# Designing a minibinder against an Oxalobacteraceae protein

The target was the carboxypeptidase regulatory-like domain-containing protein from Oxalobacteraceae.

Target sequence: MQIPVAGAAPSEVTSGQATYISGGVGSDEAAEMKSMASRYALEVVSVVKTEPREEYTADFRILIRDKTGKTVVDAVSEGPFFLANLPDGSYQVEAIQNDLRKLQRVLIKKGTHQRLVFVWPR

Starting binder sequence: RPAFELLKEYVTLAGQPAYLYLLRIYDPPRFGILFRQGDEWRFVIFEFEPLARFWIRKHLRPAR

Folding the sequences together gives this model.
Amino acid sequence: MQIPVAGAAPSEVTSGQATYISGGVGSDEAAEMKSMASRYALEVVSVVKTEPREEYTADFRILIRDKTGKTVVDAVSEGPFFLANLPDGSYQVEAIQNDLRKLQRVLIKKGTHQRLVFVWPR
Amino acid sequence: RPAFELLKEYVTLAGQPAYLYLLRIYDPPRFGILFRQGDEWRFVIFEFEPLARFWIRKHLRPAR
Repeated sequence: MQIPVAGAAPSEVTSGQATYISGGVGSDEAAEMKSMASRYALEVVSVVKTEPREEYTADFRILIRDKTGKTVVDAVSEGPFFLANLPDGSYQVEAIQNDLRKLQRVLIKKGTHQRLVFVWPR
Repeated sequence: RPAFELLKEYVTLAGQPAYLYLLRIYDPPRFGILFRQGDEWRFVIFEFEPLARFWIRKHLRPAR
């Protein structure tokens, strides 16, 4: 429990039939998250809108609900990248940062990869 | 402008020293944190300021 050092490898979490991993705060960890992203059905990326370009940001909560409205993932992301495997189906992905809520829908199908980007104001 | 500019001093949750730098060897500059963990110095680099601020909040405290 006492603090892993920065750059500690992110750990995969299982919640029911969902598995997920998040991270990418340090630049080495970010490269690792980017390299493994295609192994997951869902990639969620969080950025803040700024000049001259968007910047990765953390501090967001992810809620994923299935078609029945059941929450199958409820997590605070450990970095700007959140990667998940989910059973095939339709999902609502809600991201929450600084009391702002944003929602996107995604269809998860075996053998495909879906990338969602949530853009926050500065 | 120095290539490594010390911006602020912190302490780790274990009370060991930590230092925030601006790293001008990158364009645009990046933030880096040098910190003591046990008997070792470790260094983490961040591509963007929001990531450094997030890391500091989770792992460091103000030096005073």

All structures and outcomes described here were predicted by computation, and none was measured in an experiment.

## Trial 1: F54→Y

The mutation F54→Y, in the binder's helix, was predicted to stabilize the complex. The phenylalanine had rested against target V25, A58, D59 and E78, and the tyrosine kept all of these but E78. A hydroxyl may suit a ring lying between nonpolar and acidic residues, although no new hydrogen bond appeared to explain the gain. This variant became the template, the best design so far, on which the next mutation was made and against which it was judged.

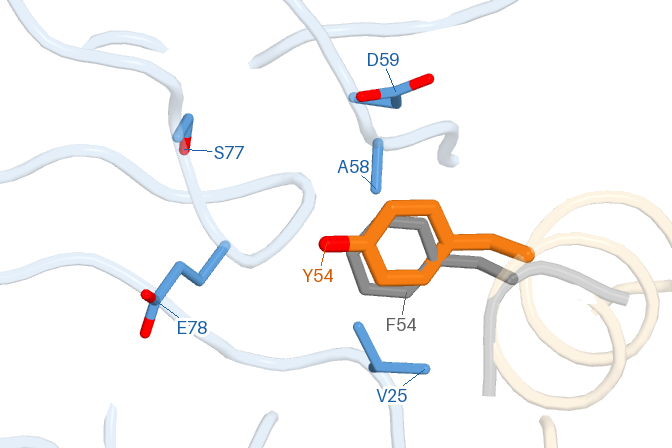
F54→Y beside target V25, A58, D59, S77 and E78, with the old side chain in gray, the new one in orange and target residues in blue. Dashes in these pictures mark polar contacts in a single prediction; the text goes by what most predictions agree on, which may be fewer bonds.

## Trial 2: F35→Y and H59→Y

Together, F35→Y in the binder's third strand and H59→Y in its helix came out ahead in the prediction. Neither original residue had held a steady contact in the template. Y35 now met target I3, while Y59 lay along target M1, Q2, I3 and P4. Binder Q37 also formed a hydrogen bond to the I3 backbone, and binder W55 and K58 reached I3 and M1, respectively.

The pair seemed to give the target's N-terminal segment a broader surface to rest on, though neither mutation could be credited separately. Both entered the template.

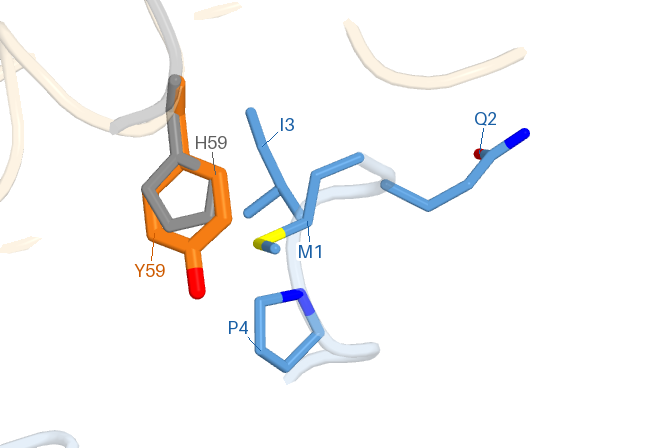
H59→Y with target M1, Q2, I3 and P4.

## Trial 3: I45→E

Introducing I45→E in the binder's fourth strand left the predicted stability about the same. Isoleucine and glutamate both hydrogen-bonded to target S27 through their main chain. Because backbone groups survive such a substitution, this probably explains why a nonpolar side chain could give way to an acidic one. The template kept I45.

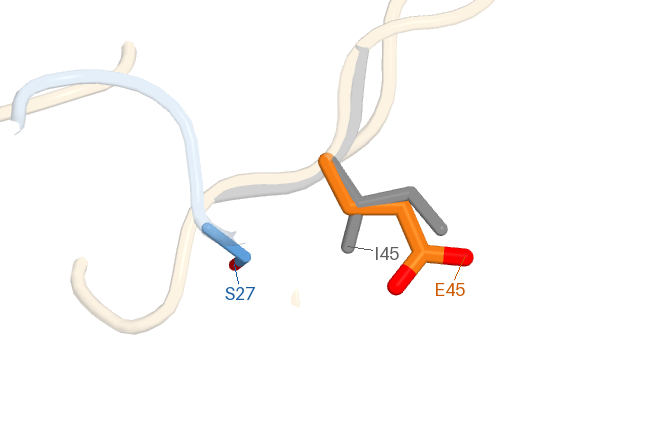
I45→E next to target S27.

## Trial 4: Y54→E

The helix mutation Y54→E was predicted to destabilize the complex severely. The template's tyrosine lay against target V25, A58, D59 and, in this comparison, E78, but the glutamate variant could not be placed reliably on the target. It had presumably lost the ring's cover over V25 and A58 while bringing a negative charge close to acidic residues. Y54 was retained.

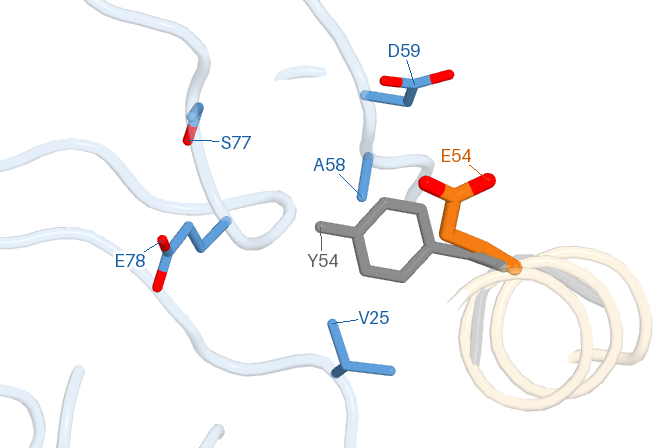
Y54→E, laid onto the earlier design's pose, with target V25, A58, D59, S77 and E78.

## Trial 5: L51→F

With L51→F, also in the helix, the design came out far behind in the prediction. The leucine had nestled among target V25, Y56, T57 and P80, whereas the phenylalanine variant gave no dependable binding arrangement. Both side chains are hydrophobic, so the likely difficulty was fitting a larger, rigid ring into a space suited to leucine. The mutation was discarded.

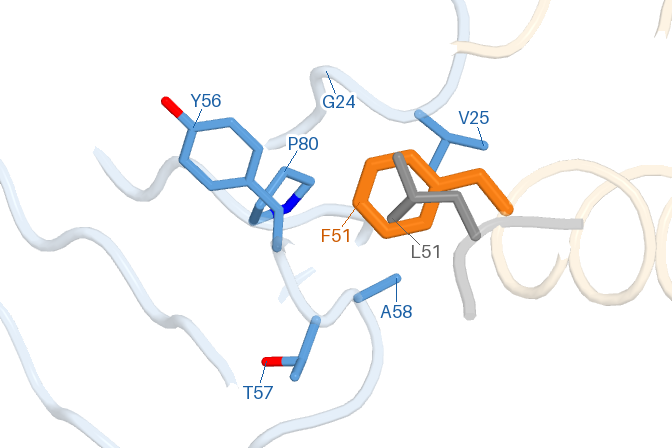
L51→F among target G24, V25, Y56, T57, A58 and P80.

## Trial 6: E49→M

At the start of the binder's helix, E49→M was predicted to destabilize the complex. The glutamate had only grazed target E55, and the methionine found no lasting partner. Neighboring binder P50 also lost its contact with target T57. Glutamate may have helped set the local geometry, since acidic residues often favor the first turn of a helix, but the contacts alone did not settle the cause. E49 stayed.

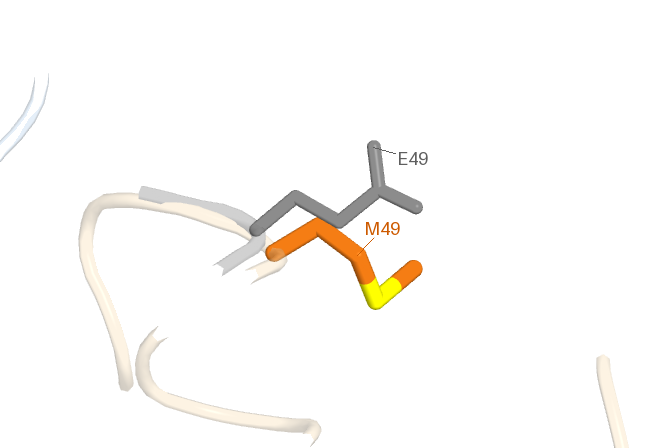
E49→M, with no target residue close enough to be drawn.

## Trial 7: P50→R

One position further along the helix, P50→R came out far ahead in the prediction. The proline had touched only target T57. Arginine preserved that contact, extended to target V48 and formed a salt bridge with target E55. Its chemistry plausibly served both needs of this patch, with a hydrocarbon stem for the valine and threonine and a positive tip for the glutamate.

Contacts changed elsewhere too. Binder Y35 and Q37 moved from target I3 to A6, binder L13 met target P4, and binder L51 lost target P80. R50 was carried forward in the new template.

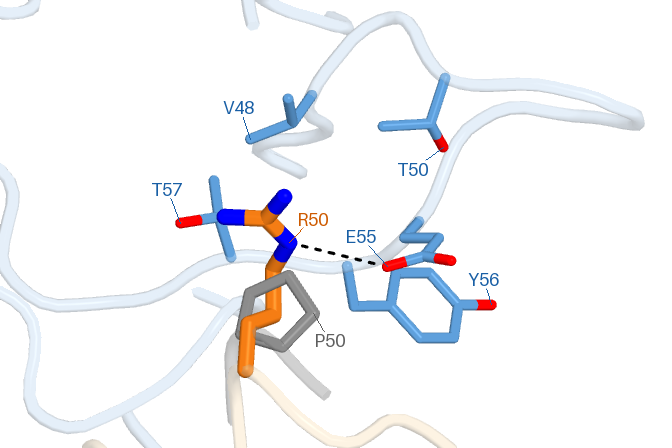
P50→R with target V48, T50, E55, Y56 and T57.

## Trial 8: R30→M and I45→E

Combining R30→M in the third strand with I45→E in the fourth made no clear difference in the prediction. Methionine, like arginine, merely brushed target S27, and E45 maintained the backbone hydrogen bonds to it. Binder Y35 and Q37 returned from target A6 to I3, binder W55 gained I3, and binder L13 lost target P4. The target's N-terminal segment thus appeared able to settle in more than one way at little cost. Neither mutation was kept.

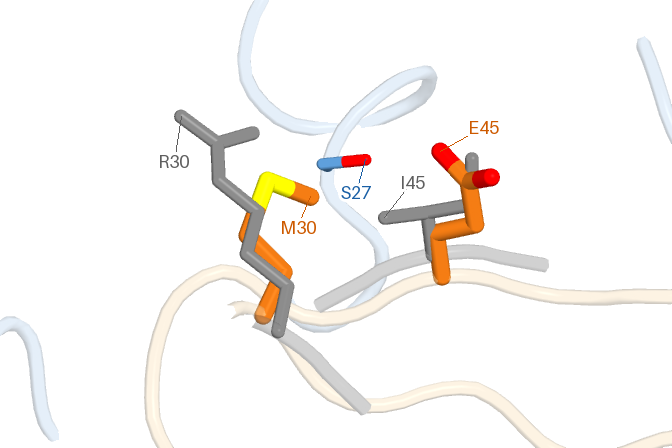
I45→E and R30→M near target S27.

## Trial 9: L20→Y and R30→M

Pairing L20→Y, in the binder's second strand, with R30→M was predicted to destabilize the complex greatly. Position 20 had no stable target contact with either side chain, and position 30 lost its faint touch on target S27. Binder L13 also parted from target P4, and binder Q37 lost its hydrogen bond to target A6.

Those last losses had been tolerated in trial 8, so they explained little. R30→M had been present there too, which cast suspicion on L20→Y without isolating it. The template was unchanged.

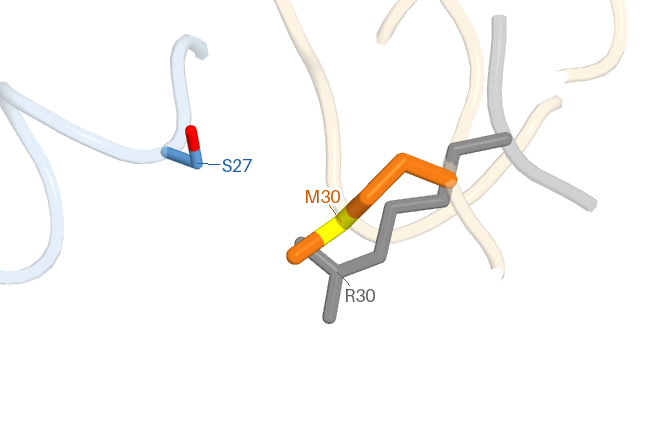
R30→M near target S27.

## Trial 10: V44→Q

The fourth-strand mutation V44→Q came out behind in the prediction. Valine and glutamine each made only glancing contact with target G26. Binder Y35 and Q37 switched from target A6 to I3, and binder L13 from target P4 to M1, but similar shifts had been harmless in trial 8. A possible explanation was that branched, nonpolar valine supported the strand next to the S27 hydrogen bonds better than glutamine did. V44 remained.

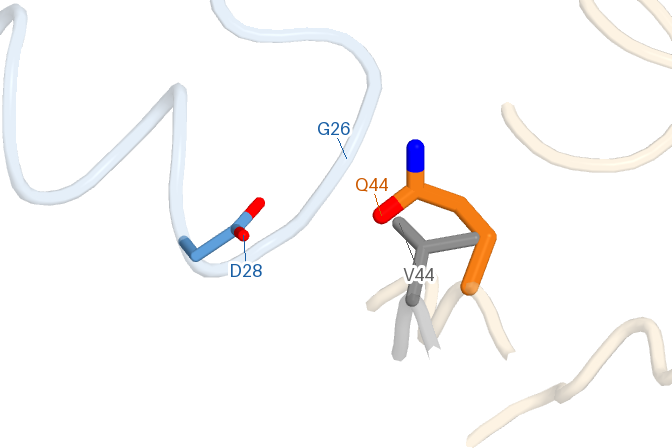
V44→Q beside target G26 and D28.

## Trial 11: Y35→I

Making Y35→I in the third strand left the design roughly level with the template in the prediction. Tyrosine had leaned on target A6, which the shorter isoleucine scarcely reached. Meanwhile, binder R42 gained a hydrogen bond to the backbone of target G7, and binder W55 came against the same glycine, perhaps compensating. An aromatic ring therefore seemed dispensable here, although the template kept Y35.

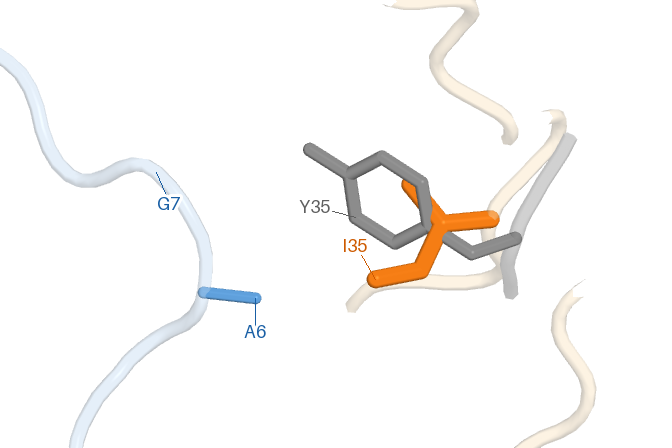
Y35→I with target A6 and G7.

## Trial 12: V11→R and I45→E

V11→R in the binder's first strand, together with I45→E, neither stabilized nor destabilized the predicted complex appreciably. Position 11 had no persistent target contact before or after, and E45 preserved the backbone bonds to target S27. The binder shifted on the target, and the backbone of its E47 also bonded to S27. Binder Y35 and Q37 again exchanged target A6 for I3, while binder L13 left target P4. These changes brought no net advantage, and the pair was set aside.

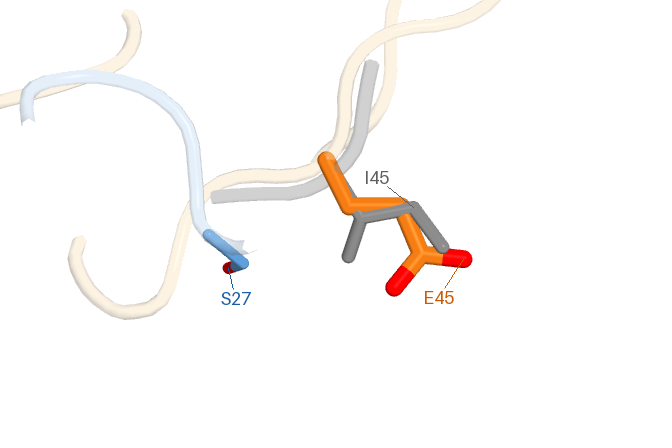
I45→E at target S27.

## Trial 13: L20→Y and I45→E

When L20→Y accompanied I45→E, the design came out far behind in the prediction. Residue 20 still had no steady target partner, and residue 45 still bonded to target S27. The binder shifted and its E47 gained a backbone bond to S27, while binder L13 lost target P4 and binder Y35 and Q37 lost target A6.

L20→Y had now featured in both this large loss and that of trial 9, each time with a partner tolerated elsewhere. It was thus the probable cause, perhaps by disturbing the binder's own fold, though it was never tested alone. Neither mutation was adopted.

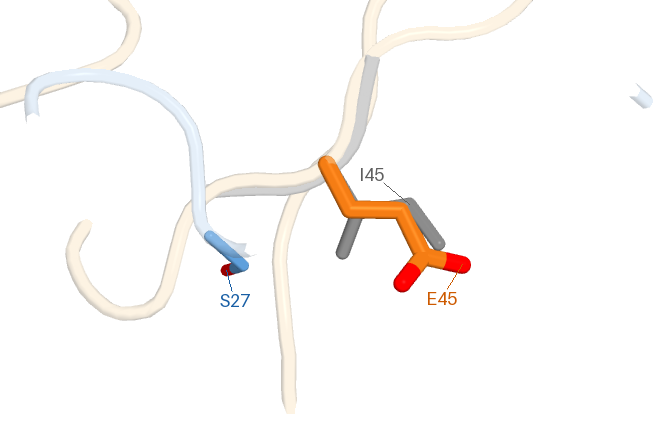
I45→E alongside target S27.

## Trial 14: F46→M and R50→H

The combination of F46→M in the fourth strand and R50→H in the helix was predicted to destabilize the complex strongly. Methionine retained the phenylalanine's contacts with target V25 and G26. Histidine touched target V48, E55, Y56 and T57 and hydrogen-bonded to E55 and the Y56 backbone, but the salt bridge to E55 was gone.

A mostly neutral histidine may have been a poor substitute for arginine's charge, and a flexible methionine for a flat ring. Their effects could not be separated, and the template kept F46 and R50.

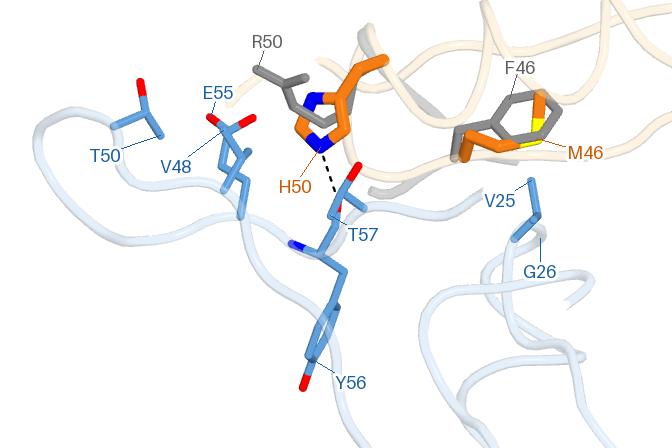
R50→H and F46→M with target V25, G26, V48, T50, E55, Y56 and T57.

## Trial 15: V44→I

Predicted stability was essentially unchanged by V44→I. The isoleucine made fuller contact with target G26 than the valine had, to no evident benefit. Set beside the loss with glutamine in trial 10, this suggested that a branched, nonpolar residue in the strand mattered more than closer contact with the glycine. V44 was retained.

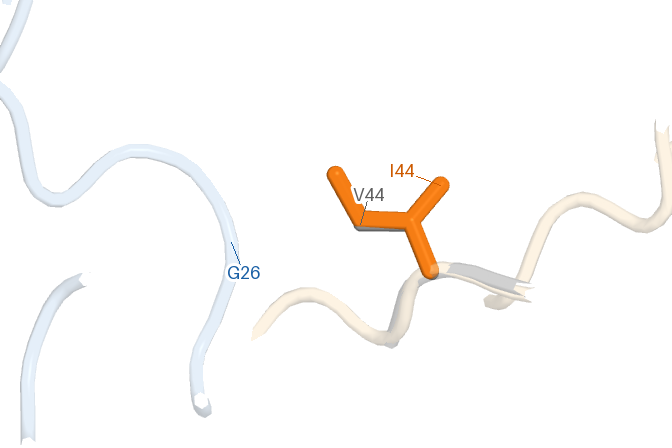
V44→I next to target G26.

## Trial 16: L51→F

Made on the template containing R50, L51→F again came out far behind in the prediction. This time the complex could be modelled, and the ring added target T57 and P80 to the leucine's contacts with target V25 and Y56. Binder R50 gained a hydrogen bond to the target's Y56 backbone but lost target V48, and binder Y54 lost target A58. The ring appeared to win its extra contacts by displacing its neighbors, consistent with the poor fit inferred in trial 5. L51 stayed.

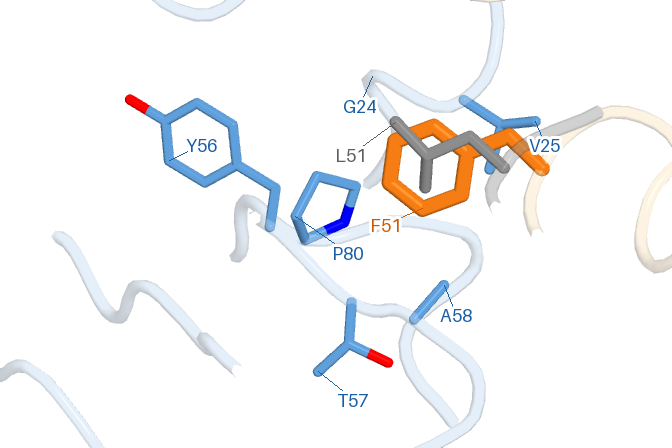
L51→F surrounded by target G24, V25, Y56, T57, A58 and P80.

## Trial 17: F46→N

On its own, F46→N in the fourth strand was predicted to destabilize the complex by a wide margin. The phenylalanine had covered target V25 and G26, whereas asparagine offered only a hydrogen bond to the G26 backbone. Binder Y54 also picked up target E78. These gains apparently could not replace a broad nonpolar face over V25 and G26, and the mutation was dropped.

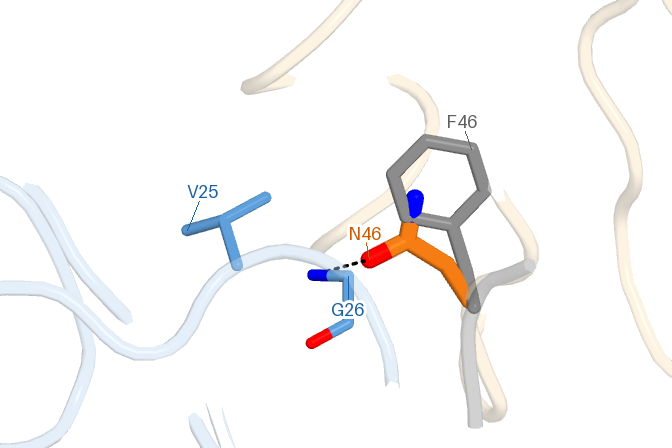
F46→N with target V25 and G26.

## The final design and what the target favors

The best design overall was the template from trial 7, carrying F35→Y, P50→R, F54→Y and H59→Y. It came out far ahead of the starting binder in the prediction, and its interface was modelled with confidence.

Final binder sequence: RPAFELLKEYVTLAGQPAYLYLLRIYDPPRFGILYRQGDEWRFVIFEFERLARYWIRKYLRPAR

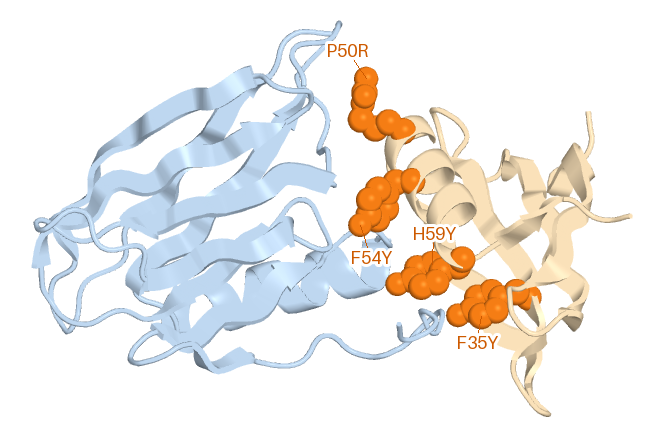
The whole final complex, with the target in pale blue, the binder in pale orange and side chains that differ from the start as orange spheres.

The predictions favored a nonpolar core around target V25, formed by binder F46, L51, Y54 and W55. They preferred phenylalanine to asparagine at 46, leucine to phenylalanine at 51, and an aromatic ring at 54, with tyrosine the best tried. Beside this core, positive side chains met the target's acidic residues. Binder R50 paired with target E55 and gave the largest predicted gain, while binder R57 paired with target D59. The roles of R57, W55 and binder F48, which lay against target E55 and Y56, were not tested by mutation.

The edges were more forgiving. Binder position 45 held target S27 through its backbone and accepted isoleucine or glutamate, while position 44 favored valine or isoleucine. Binder L13, Y35, Q37 and Y59 met the target's adaptable N-terminal segment, where isoleucine could stand in at 35.

The predictions argued against an acid at binder position 54, a bulky ring at 51, a small polar residue at 46, glutamine at 44, methionine at 49, the pairing of M46 with H50 and, probably, tyrosine at 20. They favored well-fitted nonpolar cover and complementary charge over simply adding contacts.